A nanobody against a bacterial restriction endonuclease, one substitution at a time

The target was a restriction endonuclease from an unclassified member of the Eubacteriales, and the sequence used may be only one domain of it. Enzymes of this class cut DNA.

Target sequence: MDGREFERFCAMLLQKNGFTKVQLTQASGDQGVDILAEKGGVQYAIQCKCYSSDLGNTPVQEVNAGRMIYGRHVGVVMTNRYFTRGAKEAAAQTNVLLWDRDTMKDFMRNI

The site considered here is built mainly from helices. One stretch supplies Glu5, Phe6, Phe9, Met12, Leu13 and Lys16, and another supplies Arg101, Met104, Lys105, Met108 and Arg109. Loop residues Met1, Arg81 and Ile111 complete it. The surface is therefore greasy, with a mostly positive fringe.

The binder was a nanobody, a single antibody domain that binds through three loops, CDR1 to CDR3. Both chains are numbered sequentially. Structures and outcomes alike, whether gains, losses or ties, are computational estimates rather than measurements.

Starting binder sequence: QVQLQESGGGLVQPGGSLRLSCAASGTIGPSYPTGWYRQAPGKERELVASIFGTDIESYAESVEGRFTISRDNVKNTLYLQMNSLKPEDTAMYYCRDIRTDSWGQGTQVTVSS

A model of the two together, with the target as the first chain:
């Protein structure tokens, strides 16, 4: 599965789960943000990662910087894997949510 | 355009097993979401299981632990392994390619003593 296909899948999942104004950003070099979306008045900047291993803190740092550039309330790292303790600790100190494989499975219930 | 054909349905006793297959023609890539749905008489069609790629699966609560969805990318075929079948599983079962919103014709599963 390539990264662009994963991003499109994530965008579709968000649309099916009550998010609005779902937009894919440019495919290359976009300040660590792949998707912009809104729900319940909250504006999200989302980075999608399709890896073969668990994610560390680097994506958290990237999306937090990117959400500030895009002027969004909350950053998100969304993945088909899980997060390390370091990633969870980094997210807890920022406005970044971690949506792991289990979160994706919950979203998939509504397709 | 994708054409989908379900098979493997039939009559089975409670506690039995069946394996449904969904053969696809046309372009179904391994990254596209697909799923199994069912419709019992007098009820709305409901999602049973879905899969993205070959390794991200989700199940309805009523079938979790008993049913397993899988995908063979070489054969371009989606499977539903149904174990520990109950009379409540009686329904017409459909496969769906979610990206193209394409449906198969369905295969009947009947669980009765």
């Amino acid at each position: 599965m390539d990264g662009r296909e994963f991003e499109r899948f994530c965008a579709m999942l968000l649309q099916k789960n009550g998010f609005t104004k779902v937009q894919l950003t440019q495919a290359s070099g976009d300040q660590g943000v792949d998707i912009l979306a809104e729900k319940g008045g909250v504006q999200y900047a989302i980075q999608c990662k399709c890896y073969s291993s668990d994610l560390g803190n680097t994506p958290v740092q990237e999306v937090n910087a990117g959400r500030m550039i895009y002027g969004r309330h909350v950053g998100v790292v969304m993945t088909n894997r899980y997060f390390t303790r370091g990633a969870k600790e980094a997210a807890a100190q920022t406005n970044v949510l971690l949506w792991d494989r289990d979160t994706m499975k919950d979203f998939m219930r509504n397709i | 355009q994708v054409q989908l054909q379900e098979s493997g349905g039939g009559l089975v006793q409670p506690g039995g097993s069946l394996r449904l297959s969904c053969a696809a023609s046309g372009t179904i890539g391994p990254s596209y979401p697909t799923g199994w749905y069912r419709q019992a008489p007098g009820k709305e069609r409901e999602l049973v299981a879905s899969i993205f790629g070959t390794d991200i699966e989700s199940y309805a609560e009523s079938v979790e632990g008993r049913f397993t969805i899988s995908r063979d990318n070489v054969k371009n075929t989606l499977y539903l392994q149904m174990n520990s079948l109950k009379p409540e599983d009686t329904a017409m079962y459909y496969c769906r390619d979610i990206r193209t919103d394409s449906w198969g014709q369905g295969t009947q599963v009947t669980v009765s003593s």

The first mutant carried two substitutions, proline 33 to valine in CDR1 and serine 58 to asparagine in CDR2. In terms of binding the target, the pair presumably made the binder inferior to the baseline, which stayed as it was. Neither the starting design nor the mutant gave a settled modelled pose, so no contacts can be compared and the result goes unexplained.

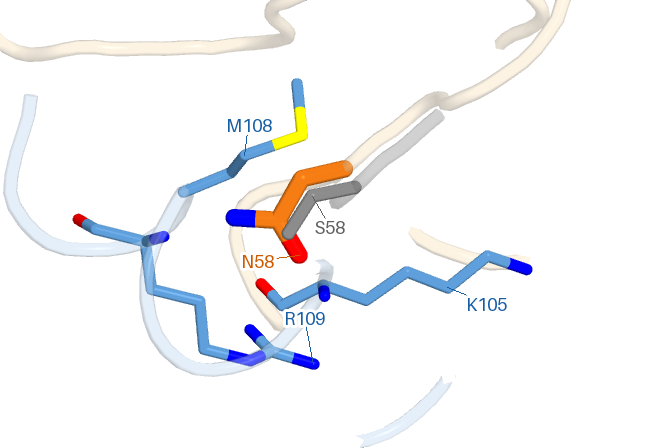
Serine 58 to asparagine near target Lys105, Met108 and Arg109, with the old side chain gray, the new one orange and the target blue. Here and below, any dashes link polar atoms that lie close in one sampled model; the text goes by what most predictions agree on, which may be fewer bonds.

The next mutant changed isoleucine 98 to valine, in CDR3. This was flagged as a possible affinity gain, and valine 98 was carried into the baseline. The model now placed Val98 against the target's Ile111. Valine is slightly smaller than isoleucine but just as nonpolar, which suits a greasy neighbor. With no settled earlier pose, the cause of the gain remains open.

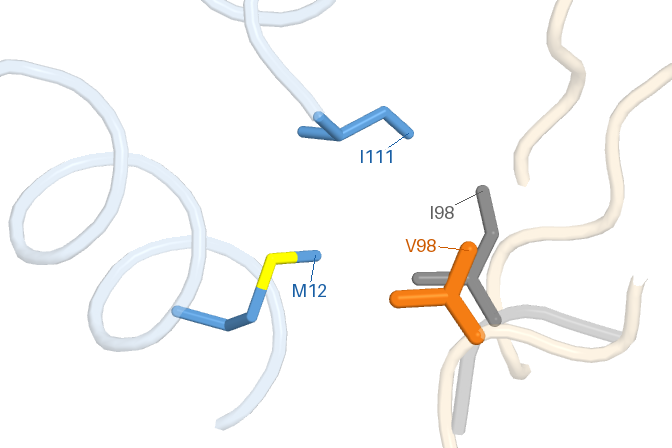
Isoleucine 98 to valine, with target Met12 and Ile111.

Two CDR1 substitutions followed together, serine 31 to glycine and proline 33 to leucine. Had they been adopted, the target would be expected to be held about equally tightly, and the baseline was kept. Ser31 had hydrogen-bonded to the target's Glu5; Gly31 only grazed Met1. Leu33 kept proline's contacts with Phe9 and Met12 and added Ile111. Elsewhere, binder Glu57 gained a salt bridge with Arg101, while Tyr37 lost a hydrogen bond to the backbone of Ile111 and Ser50 lost its contact with that residue. Gains and losses may have roughly cancelled.

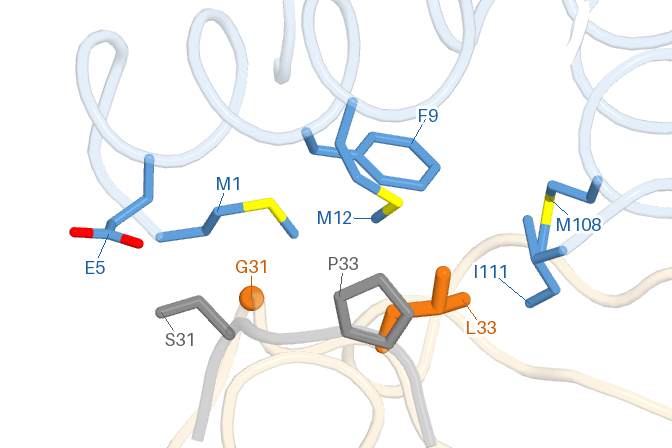
Proline 33 to leucine and serine 31 to glycine, with target Met1, Glu5, Phe9, Met12, Met108 and Ile111.

Proline 33 to leucine was then tested alone. It was presumably on par with the baseline for binding, and was not kept. Leu33 again reached Ile111 as well as Phe9 and Met12. Glu57 again paired with Arg101, and Asp55 touched Met1 and hydrogen-bonded to Asn80, but Ser50 lost Ile111. The extra nonpolar contact was evidently not enough for a predicted gain in this background.

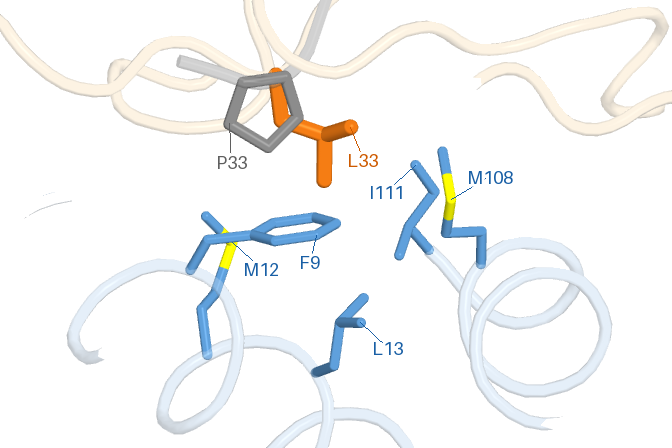
Proline 33 to leucine, with target Phe9, Met12, Leu13, Met108 and Ile111.

Another double mutant combined tyrosine 32 to alanine in CDR1 with serine 50 to arginine in CDR2. The flag was for a possible affinity loss, and a large one; the baseline stood. Tyr32 had only grazed the target's Arg8, whereas Ser50 had sat against Ile111. The mutant had no settled pose. A long, charged arginine would be a poor match for a greasy isoleucine, although the two substitutions cannot be separated here.

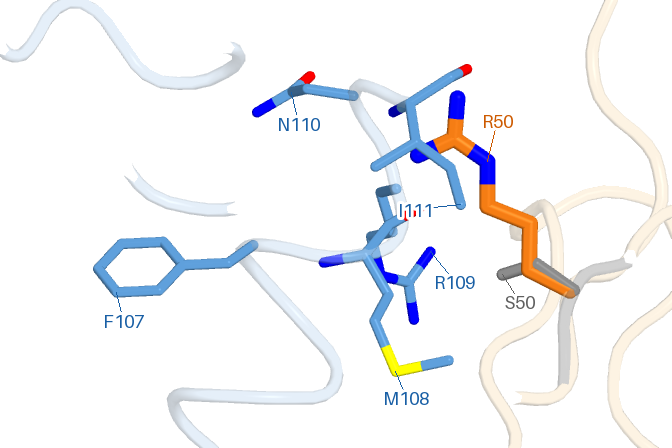
Serine 50 to arginine, laid onto the earlier design's pose, with target Phe107, Met108, Arg109, Asn110 and Ile111.

Isoleucine 56 to leucine, in CDR2, came next. With it adopted, the target was predicted to be held more tightly, so leucine 56 joined the baseline. Ile56 had touched Asn80 and Met108; Leu56 lay against Arg101, Met104, Lys105 and Met108, while Pro33 lost Met12. The two side chains are equal in size but branch differently, and leucine's shape probably made better use of this helix.

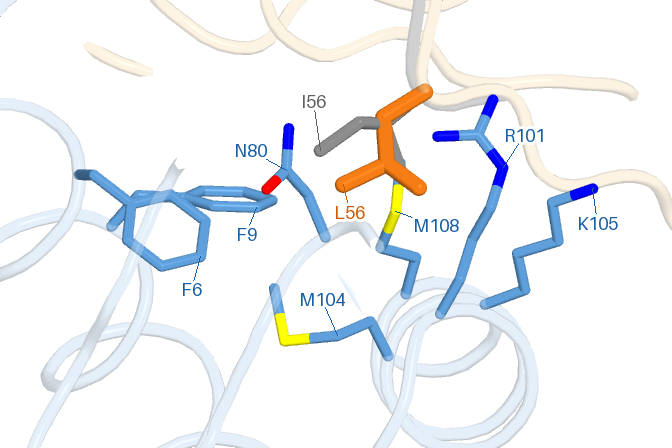
Isoleucine 56 to leucine, with target Phe6, Phe9, Asn80, Arg101, Met104, Lys105 and Met108.

The following mutant paired tyrosine 32 to glycine with proline 33 to leucine. The pair presumably made the binder superior to the baseline, and both were carried forward. Position 32 had no steady target contact before or after. Leu33 kept Phe9 and added Ile111, and Leu56 gained Phe9, while Ser50 lost Ile111. Added nonpolar contact may have helped, but leucine 33 alone had been neutral in an earlier background, so the credit belongs to the pair.

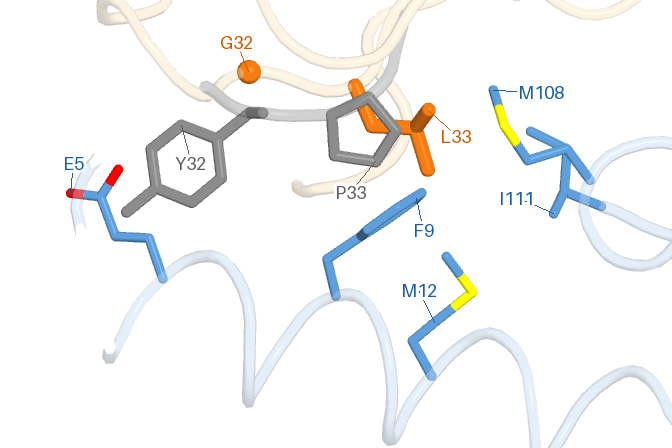
Proline 33 to leucine and tyrosine 32 to glycine, with target Glu5, Phe9, Met12, Met108 and Ile111.

Two CDR2 positions then changed at once, serine 50 to aspartate and phenylalanine 52 to leucine. This was flagged as a possible large affinity loss, and neither was kept. Ser50 had lightly touched Met108 and Ile111, and Phe52 had lain against Met1, Phe6 and Phe9. No settled pose remained. Putting a negative charge near greasy residues and removing an aromatic ring could each do harm; the model does not say which mattered more.

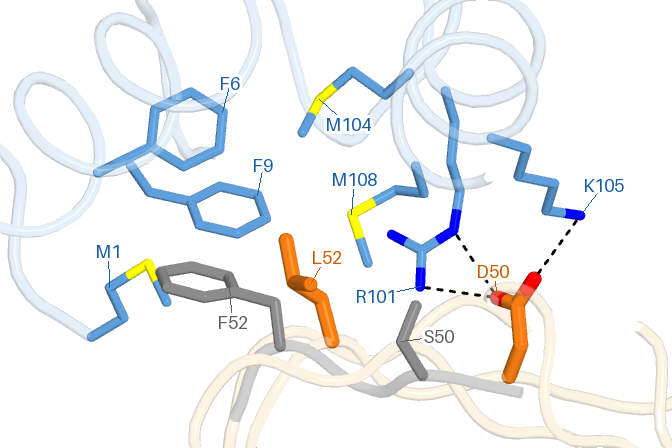
Phenylalanine 52 to leucine and serine 50 to aspartate, with target Met1, Phe6, Phe9, Arg101, Met104, Lys105 and Met108.

Serine 58 to valine was a single CDR2 substitution. If adopted, it was expected to leave the target held more weakly, so serine stayed. The Ser58 side chain had hydrogen-bonded to the backbone of Lys105 and touched Lys105 and Met108. Val58 kept both neighbors and added Arg109, while Leu33 gained Met12 and Val98 gained Ile111. Lost were Tyr59's backbone hydrogen bond to Arg109 and Glu64's salt bridge with the same residue. In this background, the polar losses may have outweighed the nonpolar gains.

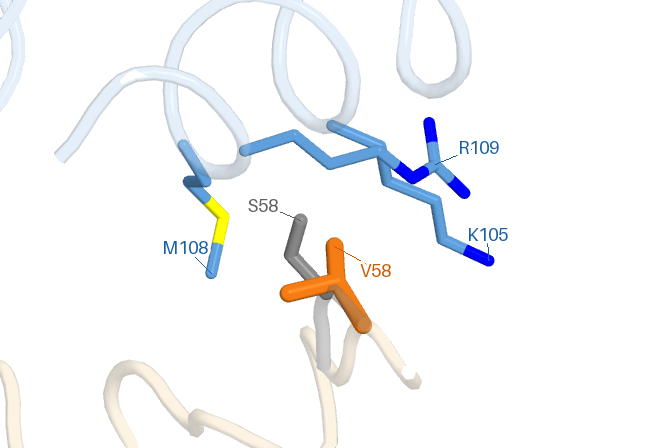
Serine 58 to valine, with target Lys105, Met108 and Arg109.

Serine 31 to glycine returned, this time with glutamate 57 to isoleucine in CDR2. In binding terms the mutant was presumably on par with the baseline, which was unchanged. Gly31 lost the hydrogen bond to Glu5, and Ile57 grazed Lys105 and Met108 just as Glu57 had. Tyr37 gained Ile111, Phe52 gained Glu5, and the Ser50 side chain hydrogen-bonded to the backbone of Met108. Against that, Leu33 lost Phe9 and Ile111, and Leu56 lost Phe9. These shifts may have balanced.

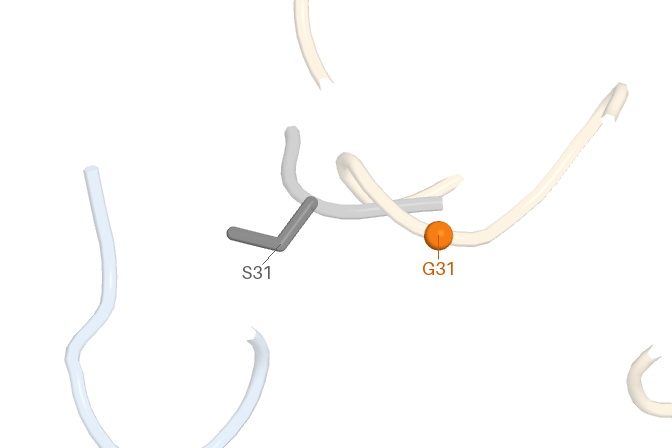
Serine 31 to glycine, with the old binder laid onto the new pose and no target residue close enough to be drawn.

Serine 58 to valine was also tried again, now alongside glycine 32 to histidine. The flag was for a possible affinity gain, and both entered the baseline. Val58 made the same contacts as before, and the same polar links to Arg109 disappeared, so losing them does not by itself decide the outcome. Leu33 gained Met12 and Tyr37 gained Ile111, though binder Arg96 came close to Lys16, a like charge. His32 made no steady contact, so its part in the gain is unexplained.

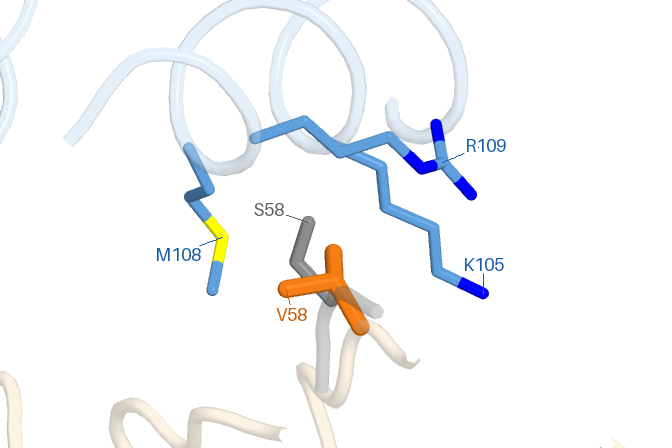
Serine 58 to valine, with target Lys105, Met108 and Arg109.

Serine 50 to glycine was tested by itself. With it, the target was predicted to be held far more weakly, and serine was retained. Both residues only grazed Met108, and the one other change, Arg96 moving away from Lys16, should have helped if anything. The contacts do not explain the loss.

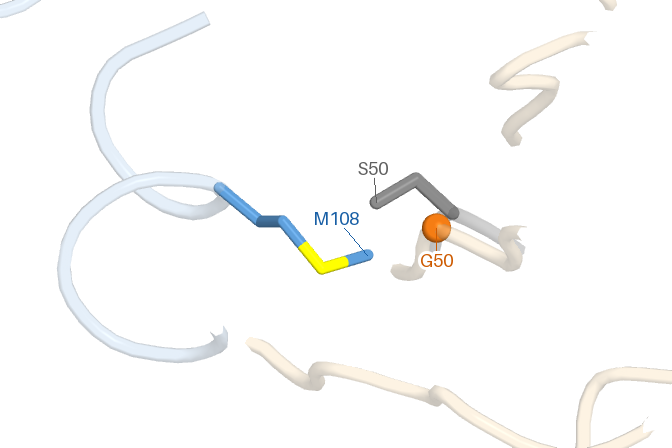
Serine 50 to glycine, with target Met108.

At the same position, serine 50 to isoleucine presumably made the binder far inferior to the baseline, which was kept. Ser50's light touch on Met108 gave way to a model with no settled pose. Isoleucine is nonpolar, like its neighbors, but much bulkier than serine, so lack of room is a plausible cause.

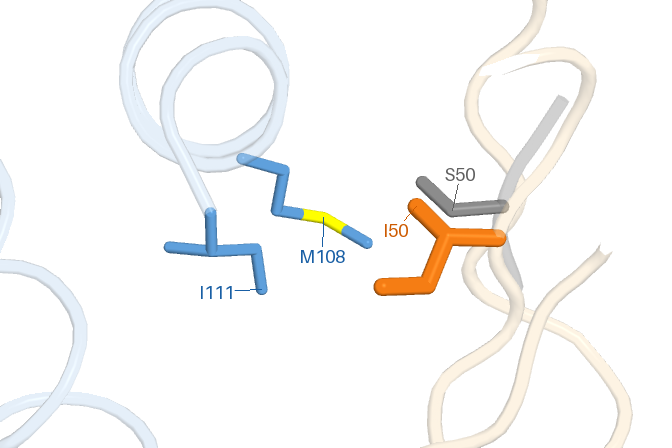
Serine 50 to isoleucine, with target Met108 and Ile111.

Leucine 33 to valine was flagged as a possible large affinity loss, and leucine stayed. Val33 still touched Phe9, Met12 and Ile111, but Tyr37 lost Ile111 and Asp55 lost its salt bridge with Arg101. Valine is shorter, and probably filled the same greasy spot less well.

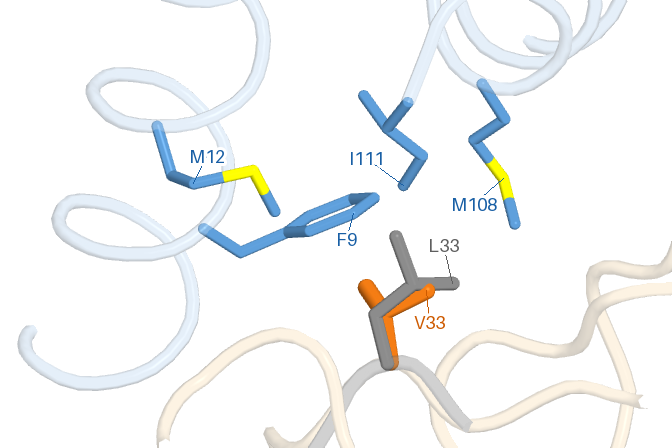
Leucine 33 to valine, with target Phe9, Met12, Met108 and Ile111.

Serine 31 to alanine, if adopted, was expected to leave the target held about equally tightly, so the baseline did not change. Both side chains lay against Glu5. The serine hydroxyl therefore seems dispensable here.

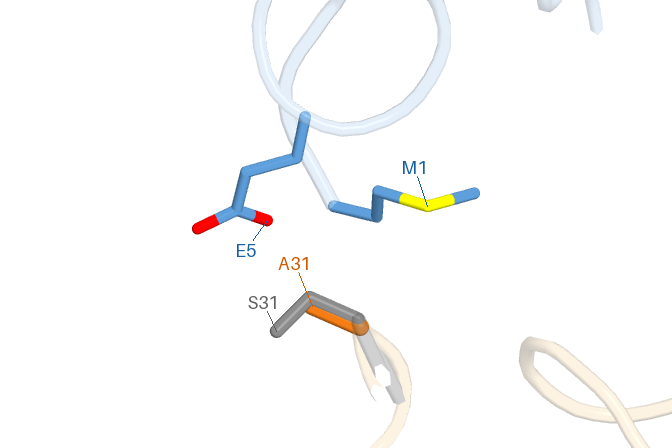
Serine 31 to alanine, with target Met1 and Glu5.

A double mutant joined serine 31 to asparagine with valine 98 to proline. Together they presumably made the binder far inferior to the baseline, and neither was kept. Asn31 still lay against Glu5. Pro98 kept Ile111 but lost Met12, and proline's rigid ring may also have strained the loop, though the two substitutions were not separated.

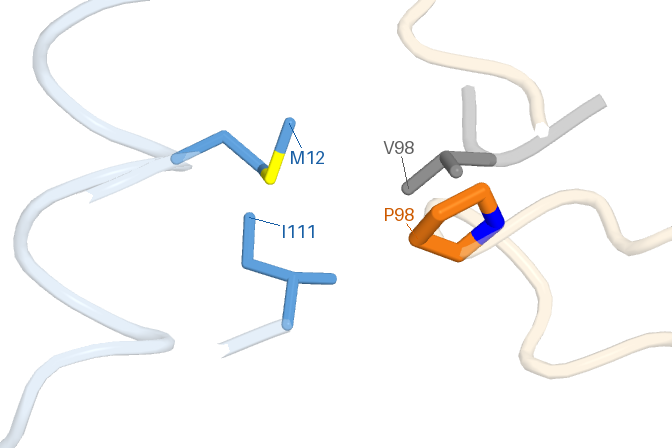
Valine 98 to proline, with target Met12 and Ile111.

Valine 58 to serine reversed an earlier substitution while leaving histidine 32 in place. It was flagged as a possible affinity loss, and valine was kept. Ser58 recovered its hydrogen bond to the backbone of Lys105, and Tyr59 and Glu64 recovered their links to Arg109. Even so, position 58 lost Arg109, Leu33 lost Met12 and Tyr37 lost Ile111. With histidine at 32, nonpolar contact appears to count for more than these polar links.

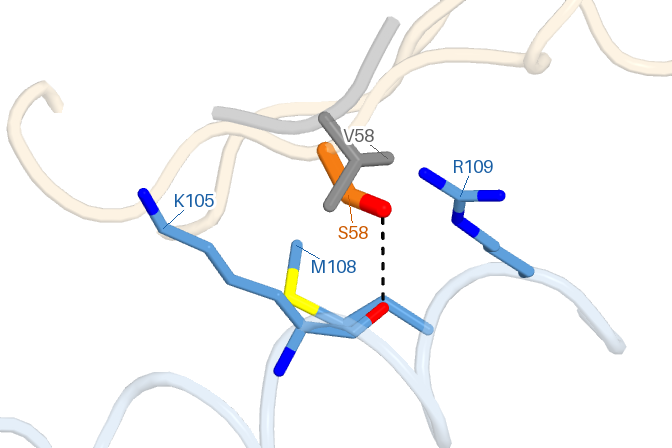
Valine 58 to serine, with target Lys105, Met108 and Arg109.

Glutamate 57 to isoleucine was tried once more, now with arginine 99 to threonine in CDR3. With both adopted, the target was predicted to be held more tightly, and both were carried forward. Ile57 grazed Lys105 as Glu57 had, and Thr99 lightly touched Met12 where Arg99 had no steady contact. Such small changes explain little of the gain, which belongs to the pair.

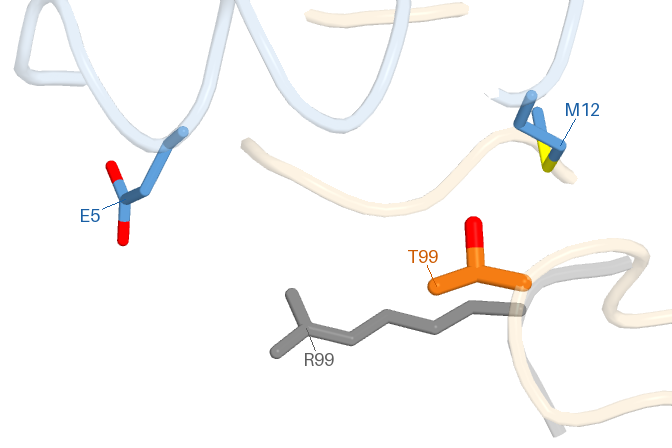
Arginine 99 to threonine, with target Glu5 and Met12.

This last mutant was the best overall, and was predicted to bind far better than the starting design. It carried histidine 32, leucine 33, leucine 56, isoleucine 57, valine 58, valine 98 and threonine 99, and its modelled interface was well defined.

Final binder sequence: QVQLQESGGGLVQPGGSLRLSCAASGTIGPSHLTGWYRQAPGKERELVASIFGTDLIVYAESVEGRFTISRDNVKNTLYLQMNSLKPEDTAMYYCRDVTTDSWGQGTQVTVSS

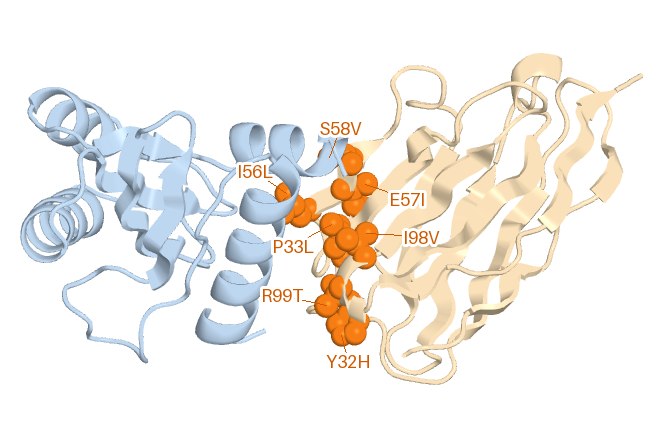
The whole final complex, with the target pale blue, the binder pale orange and the side chains that differ from the start shown as orange spheres.

Overall, the predictions favor a binder that covers the target's greasy patch with well-fitted nonpolar side chains and adds a few polar links at its edge. Position 33 wants leucine, which met Phe9, Met12 and Ile111; valine was predicted to be far weaker. Position 56 also favors leucine, against Phe9, Arg101, Lys105 and Met108. Position 98 suits valine, beside Met12 and Ile111, and proline there is doubtful, having been tested only with another change. Phe52, against Met1 and Phe9, is probably best left aromatic, with the same caveat.

Position 50 wants serine: glycine and isoleucine each brought a large predicted loss alone, and arginine and aspartate did so in pairs. Position 58 depends on its surroundings, with valine favored beside histidine 32 but serine beside glycine 32. Position 31 is tolerant, since alanine changed little. Asp55 is worth keeping for its salt bridge with Arg101, while Arg96, close to Lys16, remains a possible weak point. The benefits of histidine 32, isoleucine 57 and threonine 99 were never isolated, so they are better treated as parts of working combinations than as rules.